We start with a 66-residue minibinder of three helices, resting against a STAS/SEC14 domain-containing protein from an unclassified Sphingomonas.

The target, possibly one domain of that protein: MAALFMPPPKLDMMVQWRPSHLRTATFVCGLDNATGTVRCTGGGIWREADAQLYFDQQTKIVAEARRRFGALRVFIDVRDWVVENEQSVLQFCAMNAQIYSAADRLAAIVKSSADKQHPRTALAVGIRESFVSPNAAEMWLQAYS

The starting design: MLEKLLLKIQKELKDLEDYYESKGDFKNADATKKIIREGMDIYDEEGDVEKAIKIGSEFLEKVEKN

This is the structural model for those sequences.
């Protein structure tokens, strides 16, 4: 058992974007009832339309998570995720500021330590910590009860 | 097994940070937050669980003696 805390969680799946020739962006988000955690994975190149779809869906997912769990913990894997341009990064940050609050616990998993230092990581608003290790992100989320 | 000890230490540090904040002791709250970050960075980037444990546990021991 190399994983610190658990085997892959069972998710109550809320959203899974279908790939198509018109959209290469991916997004998967589910609720982990065992740990009270919203678990998301974003991938591909996201454009303005993708950000808007995300905003509409994530707002509802977060509302459901708050209703079920009270406190909000979010595990966000964005190692394969790219936002198309800087304007889209700013739009995405503004959307996340509307979705999340200062009390929420967000852990983002990024590809490298250099990405942790990026000042416009699209998740910076409402995101409290970035990690390169999924195990470290999980530990940080579990430490904040 | 060492990761569980590190998790316990990180929880104790967070409780200590919250305690300092509740008292308005923001200098010590910030110092505690820095220790939390240092331990998590070591675990996250180096994987050195024992070093992360040592940093957190030594800080907690110092606080208990004072």
């Amino acid at each position: 058992m190399a994983a610190l805390f658990m085997p892959p969680p069972k998710l109550d799946m809320m959203v899974q974007w279908r790939p198509s020739h018109l959209r290469t962006a991916t997004f998967v988000c589910g609720l982990d009832n065992a740990t009270g955690t919203v678990r998301c994975t974003g991938g591909g190149i996201w454009r303005e339309a993708d950000a808007q779809l995300y905003f509409d869906q994530q707002t509802k997912i977060v509302a459901e998570a708050r209703r079920r769990f009270g406190a909000l913990r979010v595990f966000i894997d964005v190692r394969d995720w790219v936002v198309e341009n800087e304007q889209s990064v700013l739009q995405f940050c503004a959307m996340n500021a509307q979705i999340y609050s200062a009390a929420d616990r967000l852990a983002a998993i990024v590809k490298s330590s250099a990405d942790k230092q990026h000042p416009r990581t699209a998740l910076a608003v409402g995101i409290r910590e970035s990690f390169v290790s999924p195990n470290a992100a999980e530990m940080w989320l579990q430490a904040y009860s | 097994m060492l990761e569980k000890l590190l998790l316990k230490i990180q929880k104790e540090l967070k409780d200590l940070e919250d305690y300092y904040e509740s008292k308005g002791d923001f200098k010590n709250a910030d110092a505690t937050k820095k220790i939390i970050r240092e331990g998590m960075d070591i675990y996250d980037e180096e994987g050195d669980v024992e070093k992360a444990i040592k940093i957190g546990s030594e800080f907690l021991e110092k606080v208990e003696k004072n």

Every structure here is computed, and every verdict on binding comes from a prediction, not a measurement.

The binder's first helix lays Leu6, Leu7, Lys11 and Lys14 along the target from Met139 to Tyr144. From its second helix, Met40 and Tyr43 cover the target's Ala136, Met139 and their neighbours, while Asp41, Asp44 and Glu45 gather around the target's Lys116. We build each variant on the running best and compare it with that design.

## Variant 1: K4L+E45D

The binder's Lys4 has no lasting contact with the target, while Glu45 forms a salt bridge with the target's Lys116. The substitutions are predicted to be harmless, but bring no gain, so we keep the starting design. Asp45 retains the bridge and adds a hydrogen bond to the target's Ser113, suggesting that either acid serves here.

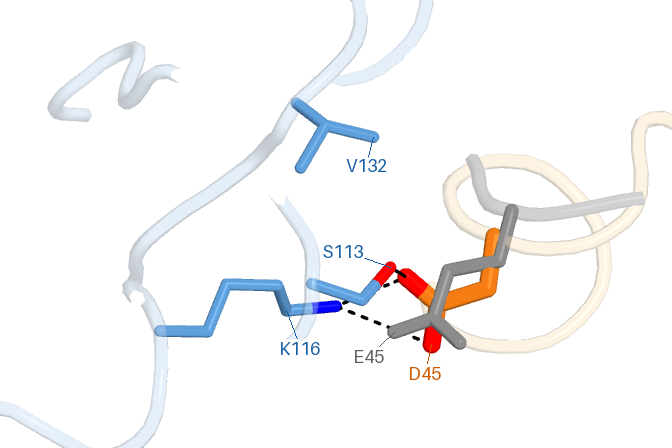
E45D beside the target's Ser113, Lys116 and Val132, with the old side chain gray, the new one orange and target residues blue. Throughout, dashed lines are the polar contacts of just the one model drawn; only those that persist from model to model count as bonds in the text.

## Variant 2: K14F+I53T

The binder's Lys14 lies against the target's Tyr144, near the positive Arg105. Ile53, in the third helix, is outside the interface. This pair is predicted to strengthen binding and becomes the running best. Phe14 touches both Ala143 and Tyr144 of the target, while Thr53 stays out of contact. Replacing a repelled charge with a nonpolar ring is the likeliest explanation, though the substitutions are not tested separately.

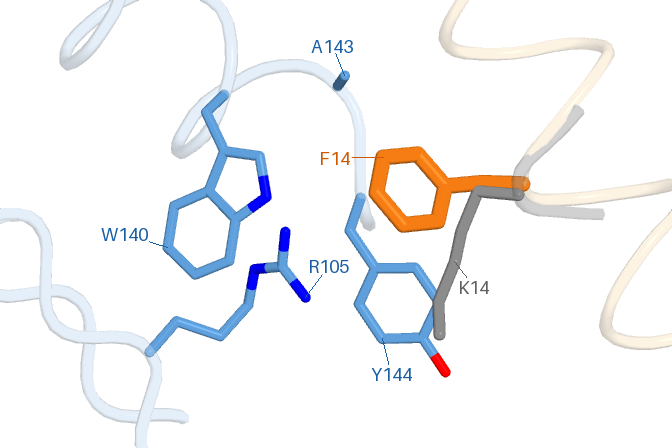
K14F with the target's Arg105, Trp140, Ala143 and Tyr144.

## Variant 3: Q10I+K11V

In the first helix, Gln10 grazes the target's Met139 and Ala143, and Lys11 rests on that same alanine. The variant comes out level in the prediction and is set aside. Both new side chains contact Ala143, so extra hydrocarbon around this small residue apparently buys little.

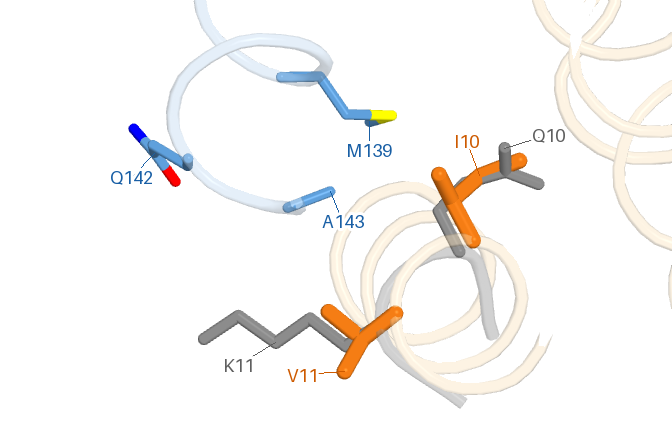
Q10I+K11V near the target's Met139, Gln142 and Ala143.

## Variant 4: F14W+D44N

The binder's Phe14 covers the target's Ala143 and Tyr144. Its Asp44 pairs with the target's Lys116, nestles against Phe131, Val132 and Ala136, and hydrogen-bonds to the backbone of Val132 and Ser133. These substitutions are predicted to weaken binding greatly, and we drop them. The binder can no longer be placed reliably. Neutralizing the aspartate would remove its salt bridge, but the bulkier tryptophan may also be responsible.

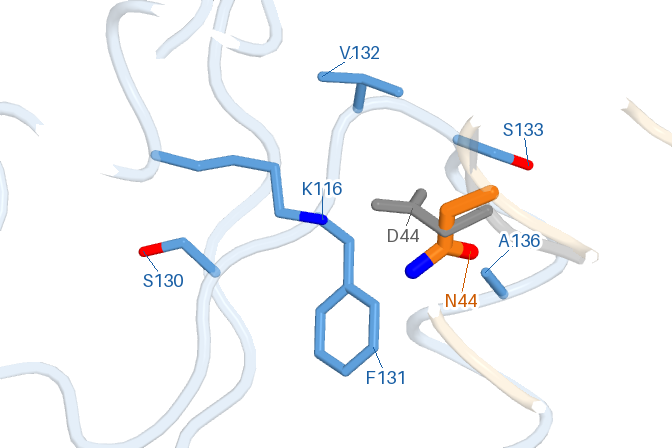
D44N, overlaid on the earlier design's pose, with the target's Lys116, Phe131, Val132, Ser133 and Ala136.

## Variant 5: F14Y

Now the binder's Phe14 alone changes, gaining a hydroxyl on the ring that meets the target's Ala143 and Tyr144. Predicted binding is about the same, and phenylalanine stays. Tyr14 preserves those contacts and hydrogen-bonds to the target's Arg105 and Trp140. Those bonds may only repay the cost of taking the hydroxyl out of water.

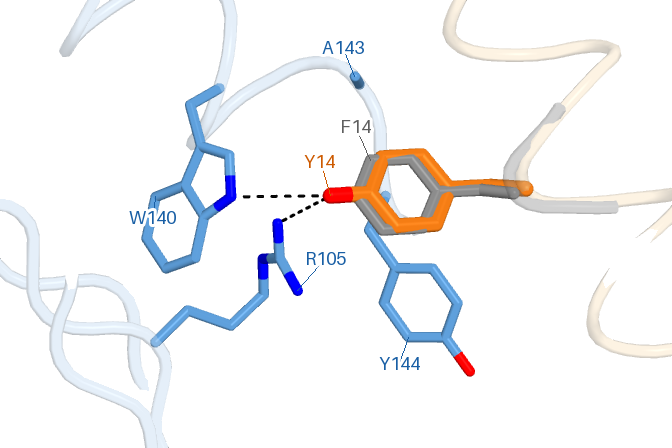
F14Y among the target's Arg105, Trp140, Ala143 and Tyr144.

## Variant 6: D44E+E45Y

Both of these second-helix acids pair with the target's Lys116, and Asp44 also holds the target's backbone at Val132 and Ser133. The variant underperforms badly in silico and is discarded. With no dependable structure, we can only infer why: glutamate may be too long for the backbone bonds, and tyrosine removes a charge facing the lysine.

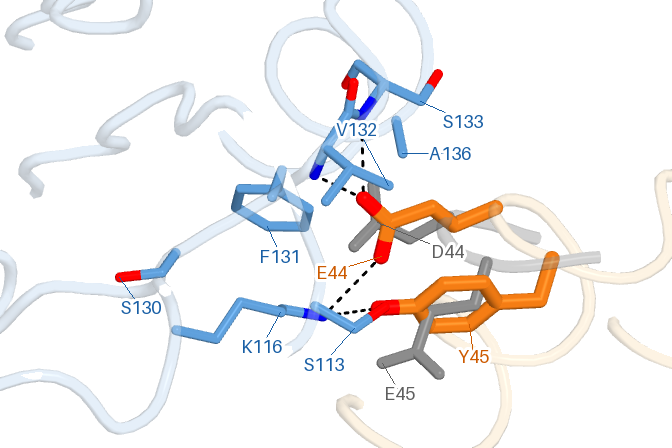
D44E+E45Y with target residues including Ser113, Lys116, Val132 and Ser133.

## Variant 7: K11F+D41W

The binder's Lys11 touches the target's Ala143, and its Asp41 bridges to the target's Lys116. This pair comes out far behind in the prediction, so the running best stands. No convincing arrangement of the complex emerges. Losing the acid could explain that, as could crowding by either large ring.

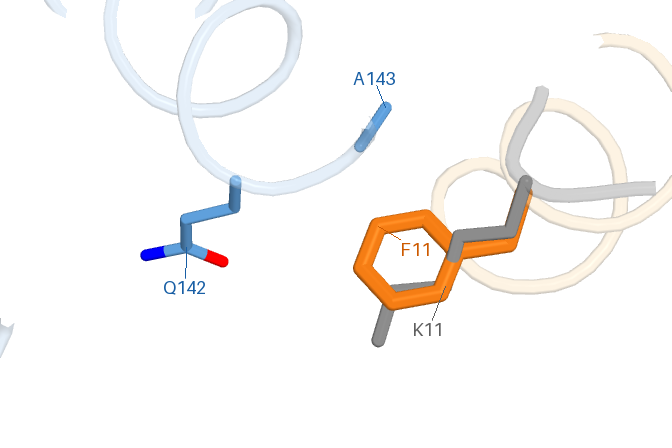
K11F beside the target's Gln142 and Ala143.

## Variant 8: R37K

In the starting design, the binder's Arg37 pairs with the target's Glu129 and sits near the like-charged Lys116, but in the running best it holds no stable contact. Lysine is predicted to be helpful, and we carry it forward. Lys37 makes a salt bridge with Glu129, and over on the first helix, Asp18 now touches and hydrogen-bonds to the target's Tyr144. Since the charge is unchanged, the smaller side chain probably fits this spot better.

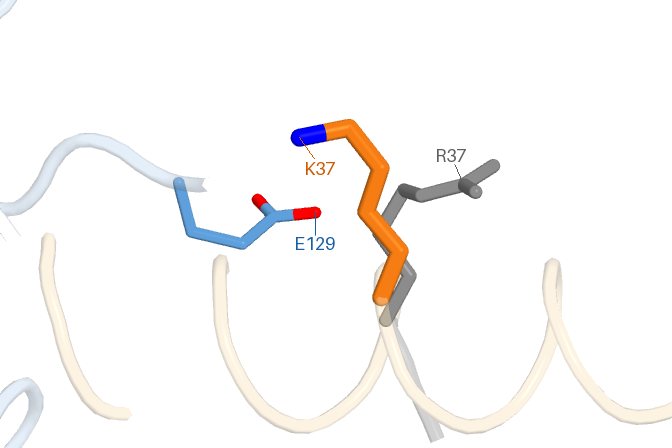
R37K and the target's Glu129.

## Variant 9: D15K+E38K

Here we reverse the charges of Asp15 in the first helix and Glu38 in the second, neither of which engages the target. The prediction is essentially a tie, and we keep the acids. The lysines find no partners either. The binder's Asp18 loses contact with the target's Tyr144, which suggests that this interaction is dispensable.

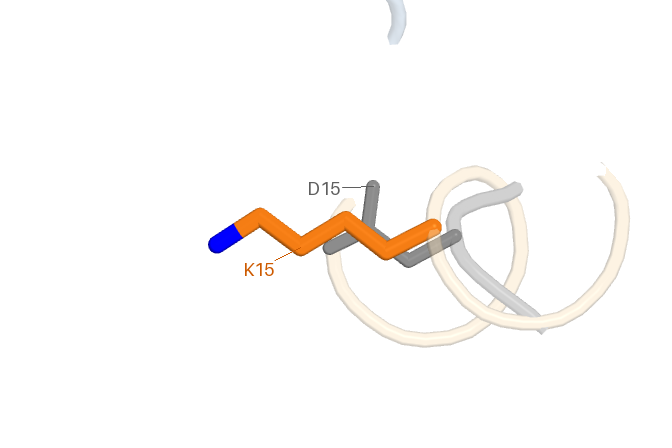
D15K, with no target residue near enough to draw.

## Variant 10: M1S+S22K

Met1 at the binder's tip and Ser22 in its first helix both lack a regular partner on the target. Changing them is predicted to weaken binding, so neither substitution is kept. The new residues also stay clear, yet the binder's Asp18 lets go of the target's Tyr144, and its Tyr43 leaves the target's Asn135. The effect may be indirect, as local contacts do not explain it.

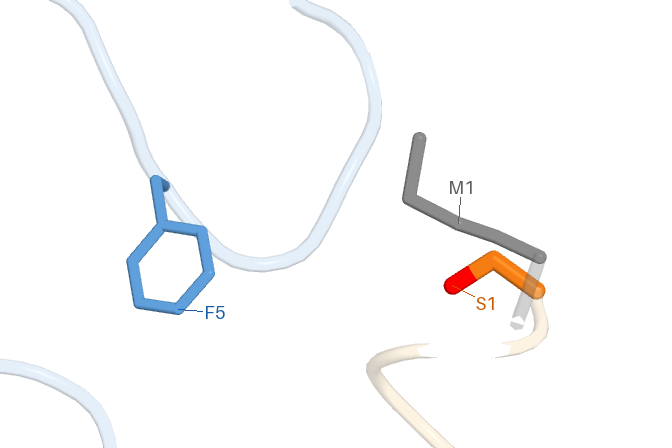
M1S near the target's Phe5.

## Variant 11: E3V+D18V

In the running best, Glu3 leans on the target's Met139, and Asp18 hydrogen-bonds to the target's Tyr144. The valines come out behind in the prediction and are dropped. Val3 only brushes Met139, Val18 loses touch, and the binder's Lys37 no longer bridges to the target's Glu129. Valine's short reach and poor fit to helices could matter at either position.

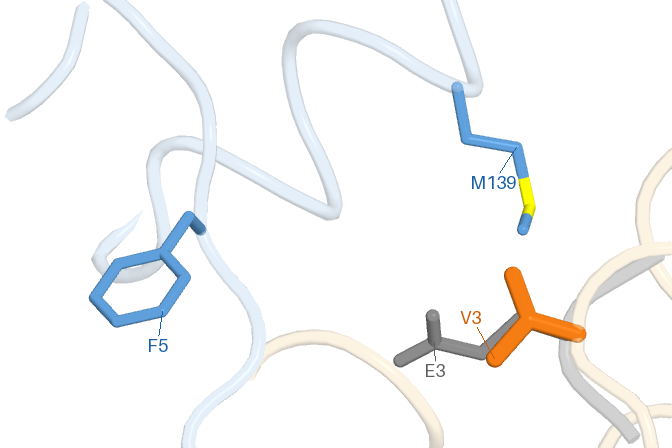
E3V with the target's Phe5 and Met139.

## Variant 12: K11I+D18S

The binder's Lys11 and Asp18 meet the target's Ala143 and Tyr144, respectively. This variant underperforms in silico, leaving the running best in place. Ile11 still reaches the alanine, but Ser18 makes no lasting contact. Losing the tyrosine interaction may contribute, although variant 9 loses it without penalty, so it is unlikely to be the whole story.

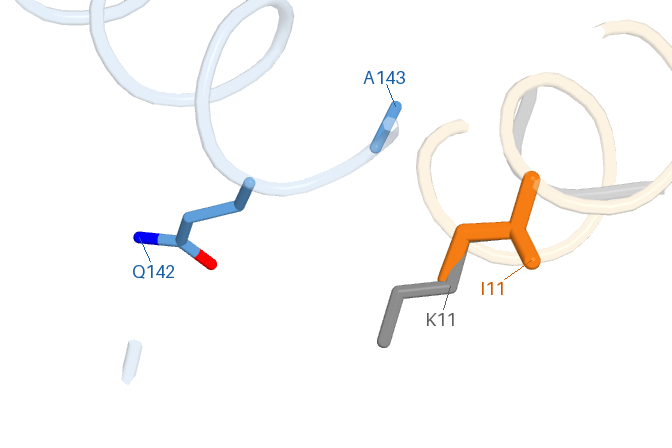
K11I next to the target's Gln142 and Ala143.

## Variant 13: Q10M

The binder's Gln10 just skims the target's Ala143. Methionine is predicted to be harmless but no better, so glutamine remains. Met10 makes the same glancing contact, as we might expect at the rim of an interface. The binder's Phe14 slips off the target's Arg105, and its Asp18 off Tyr144, at no apparent cost.

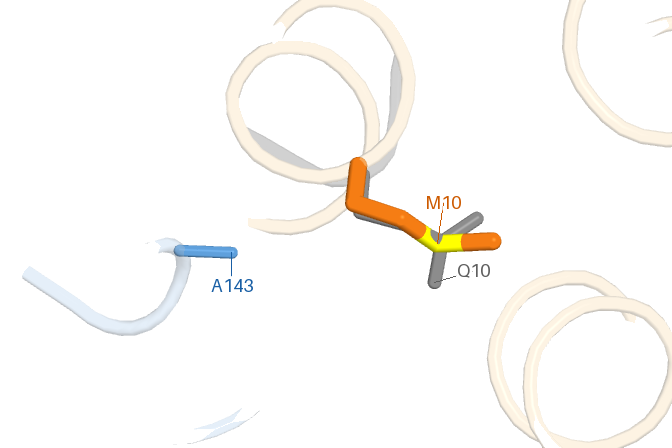
Q10M beside the target's Ala143.

## Variant 14: L7K+E45N

The binder's Leu7 sits among the target's Met139, Gln142 and Ala143, while its Glu45 pairs with the target's Lys116. The substitutions are predicted to be very harmful, and we discard them. The binder's placement becomes uncertain. Putting a charge on a largely nonpolar patch and taking one away from a salt bridge are both plausible causes.

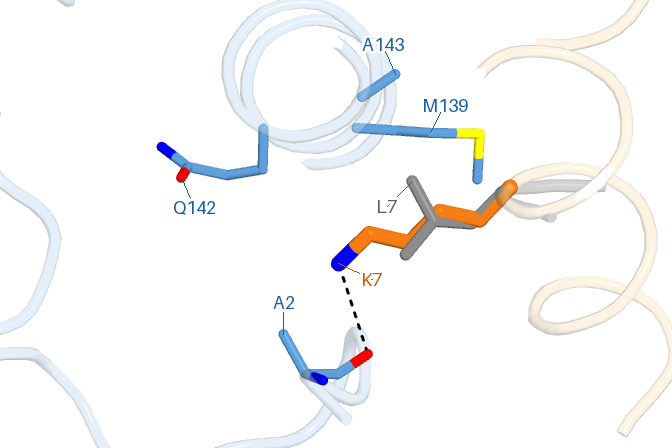
L7K with the target's Ala2, Met139, Gln142 and Ala143.

## Variant 15: K4E+E58D

Neither Lys4 in the first helix nor Glu58 in the third keeps up any contact with the target. This variant outperforms the running best in silico and takes its place. Glu4 and Asp58 have no consistent partners on the target either, so contacts do not explain the gain. A shift in overall charge or helix stability is possible.

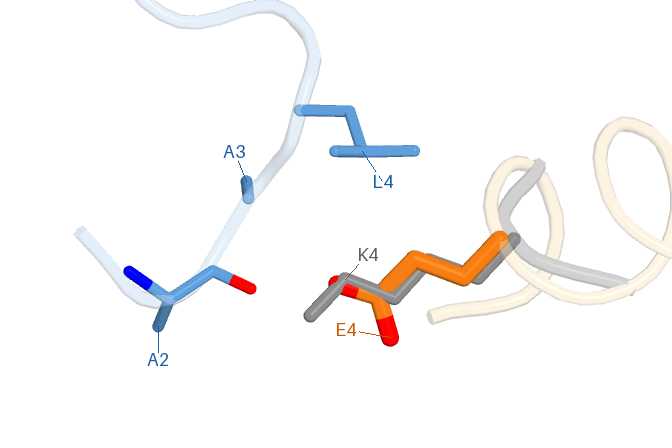
K4E near the target's Ala2, Ala3 and Leu4.

## Variant 16: E3H+K37F

The binder's Glu3 rests on the target's Met139, and its Lys37 pairs with the target's Glu129. Predicted binding weakens sharply, and we keep neither substitution. His3 hardly reaches the methionine, and Phe37 lies against the glutamate without balancing its charge, a likely penalty. The binder's Asp18 also releases the target's Tyr144. New contacts from the binder's Leu2 and Glu45 to the target's Met139 and Ser113 evidently do not compensate.

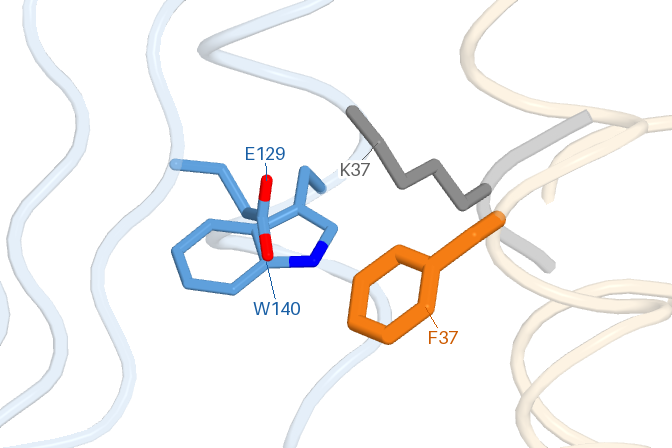
K37F with the target's Glu129 and Trp140.

## Variant 17: E3M+Y43H

The binder's Glu3 and Tyr43 both touch the target's Met139, and the tyrosine also covers the target's Asn135 and Ala136. The pair falls far behind in the prediction and is set aside. There is no trustworthy pose to inspect. A smaller, more polar histidine may cover this patch poorly, but we cannot rule out an effect of Met3.

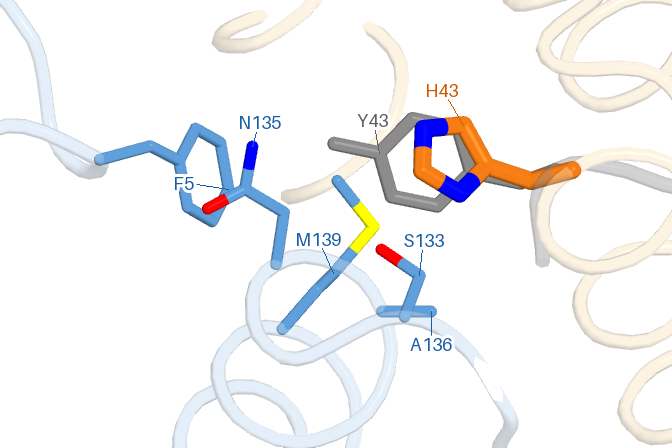
Y43H, overlaid on the earlier design's pose, with target residues including Asn135, Ala136 and Met139.

## Variant 18: F14K+D58E

Both substitutions restore starting residues. The binder's Phe14 lies on the target's Ala143 and Tyr144, while its Asp58 is off the interface. Going back is predicted to weaken binding greatly, so the running best holds. Lys14 keeps only Tyr144. The binder's Asp18 and Asp41 lose the target's Tyr144 and Lys116, though its Glu3 picks up the target's Leu4. Together with variant 2, this points toward a preference for a ring over lysine at position 14, although both comparisons include another substitution.

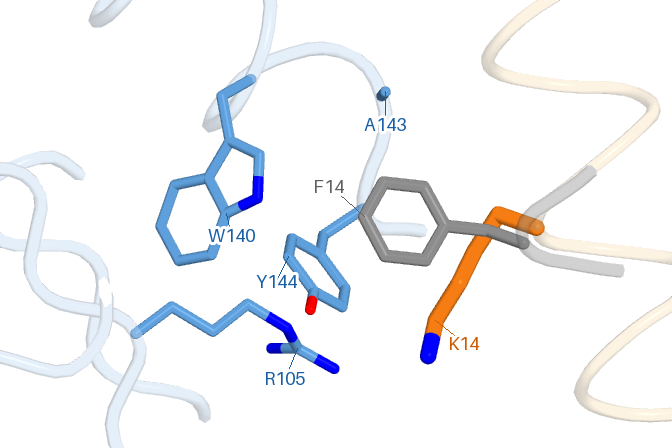
F14K among the target's Arg105, Trp140, Ala143 and Tyr144.

## What the predictions favor

The best design overall is variant 15, which carries K4E+K14F+R37K+I53T+E58D. It comes out far ahead of the start in the prediction, with a confidently modelled interface.

Its sequence: MLEELLLKIQKELFDLEDYYESKGDFKNADATKKIIKEGMDIYDEEGDVEKATKIGSDFLEKVEKN

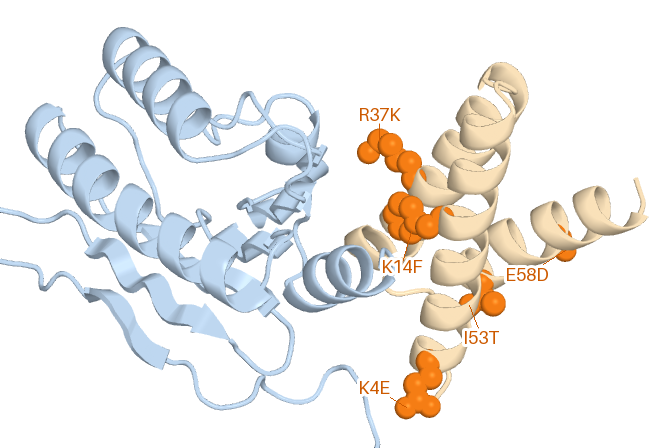
The whole final complex, with the target pale blue, the binder pale orange and side chains that differ from the start as orange spheres.

So what does this target want? The predictions favor nonpolar cover over its surface from Asn135 to Tyr144, supplied by the binder's Leu6, Leu7, Met40 and Tyr43, though Leu6 and Met40 are never varied. At binder position 14, near the target's Arg105, they favor an uncharged ring, with phenylalanine and tyrosine doing about equally well.

Beside that patch, they favor matched charges. Lysine at binder position 37 faces the target's Glu129 and is the only gain traced to a single substitution. Acids at binder positions 41, 44 and 45 surround the target's Lys116. Aspartate at 44 also reaches the target's backbone, while 45 appears to accept either acid.

The warnings come from paired substitutions, so the blame is less certain. The predictions argue against removing those acids, lengthening Asp44, charging Leu7, shrinking Tyr43, replacing Lys37 with a ring or returning lysine to position 14. They also lean toward keeping the binder's Glu3 and Asp18, and show no reward for making positions 10 and 11 more hydrophobic.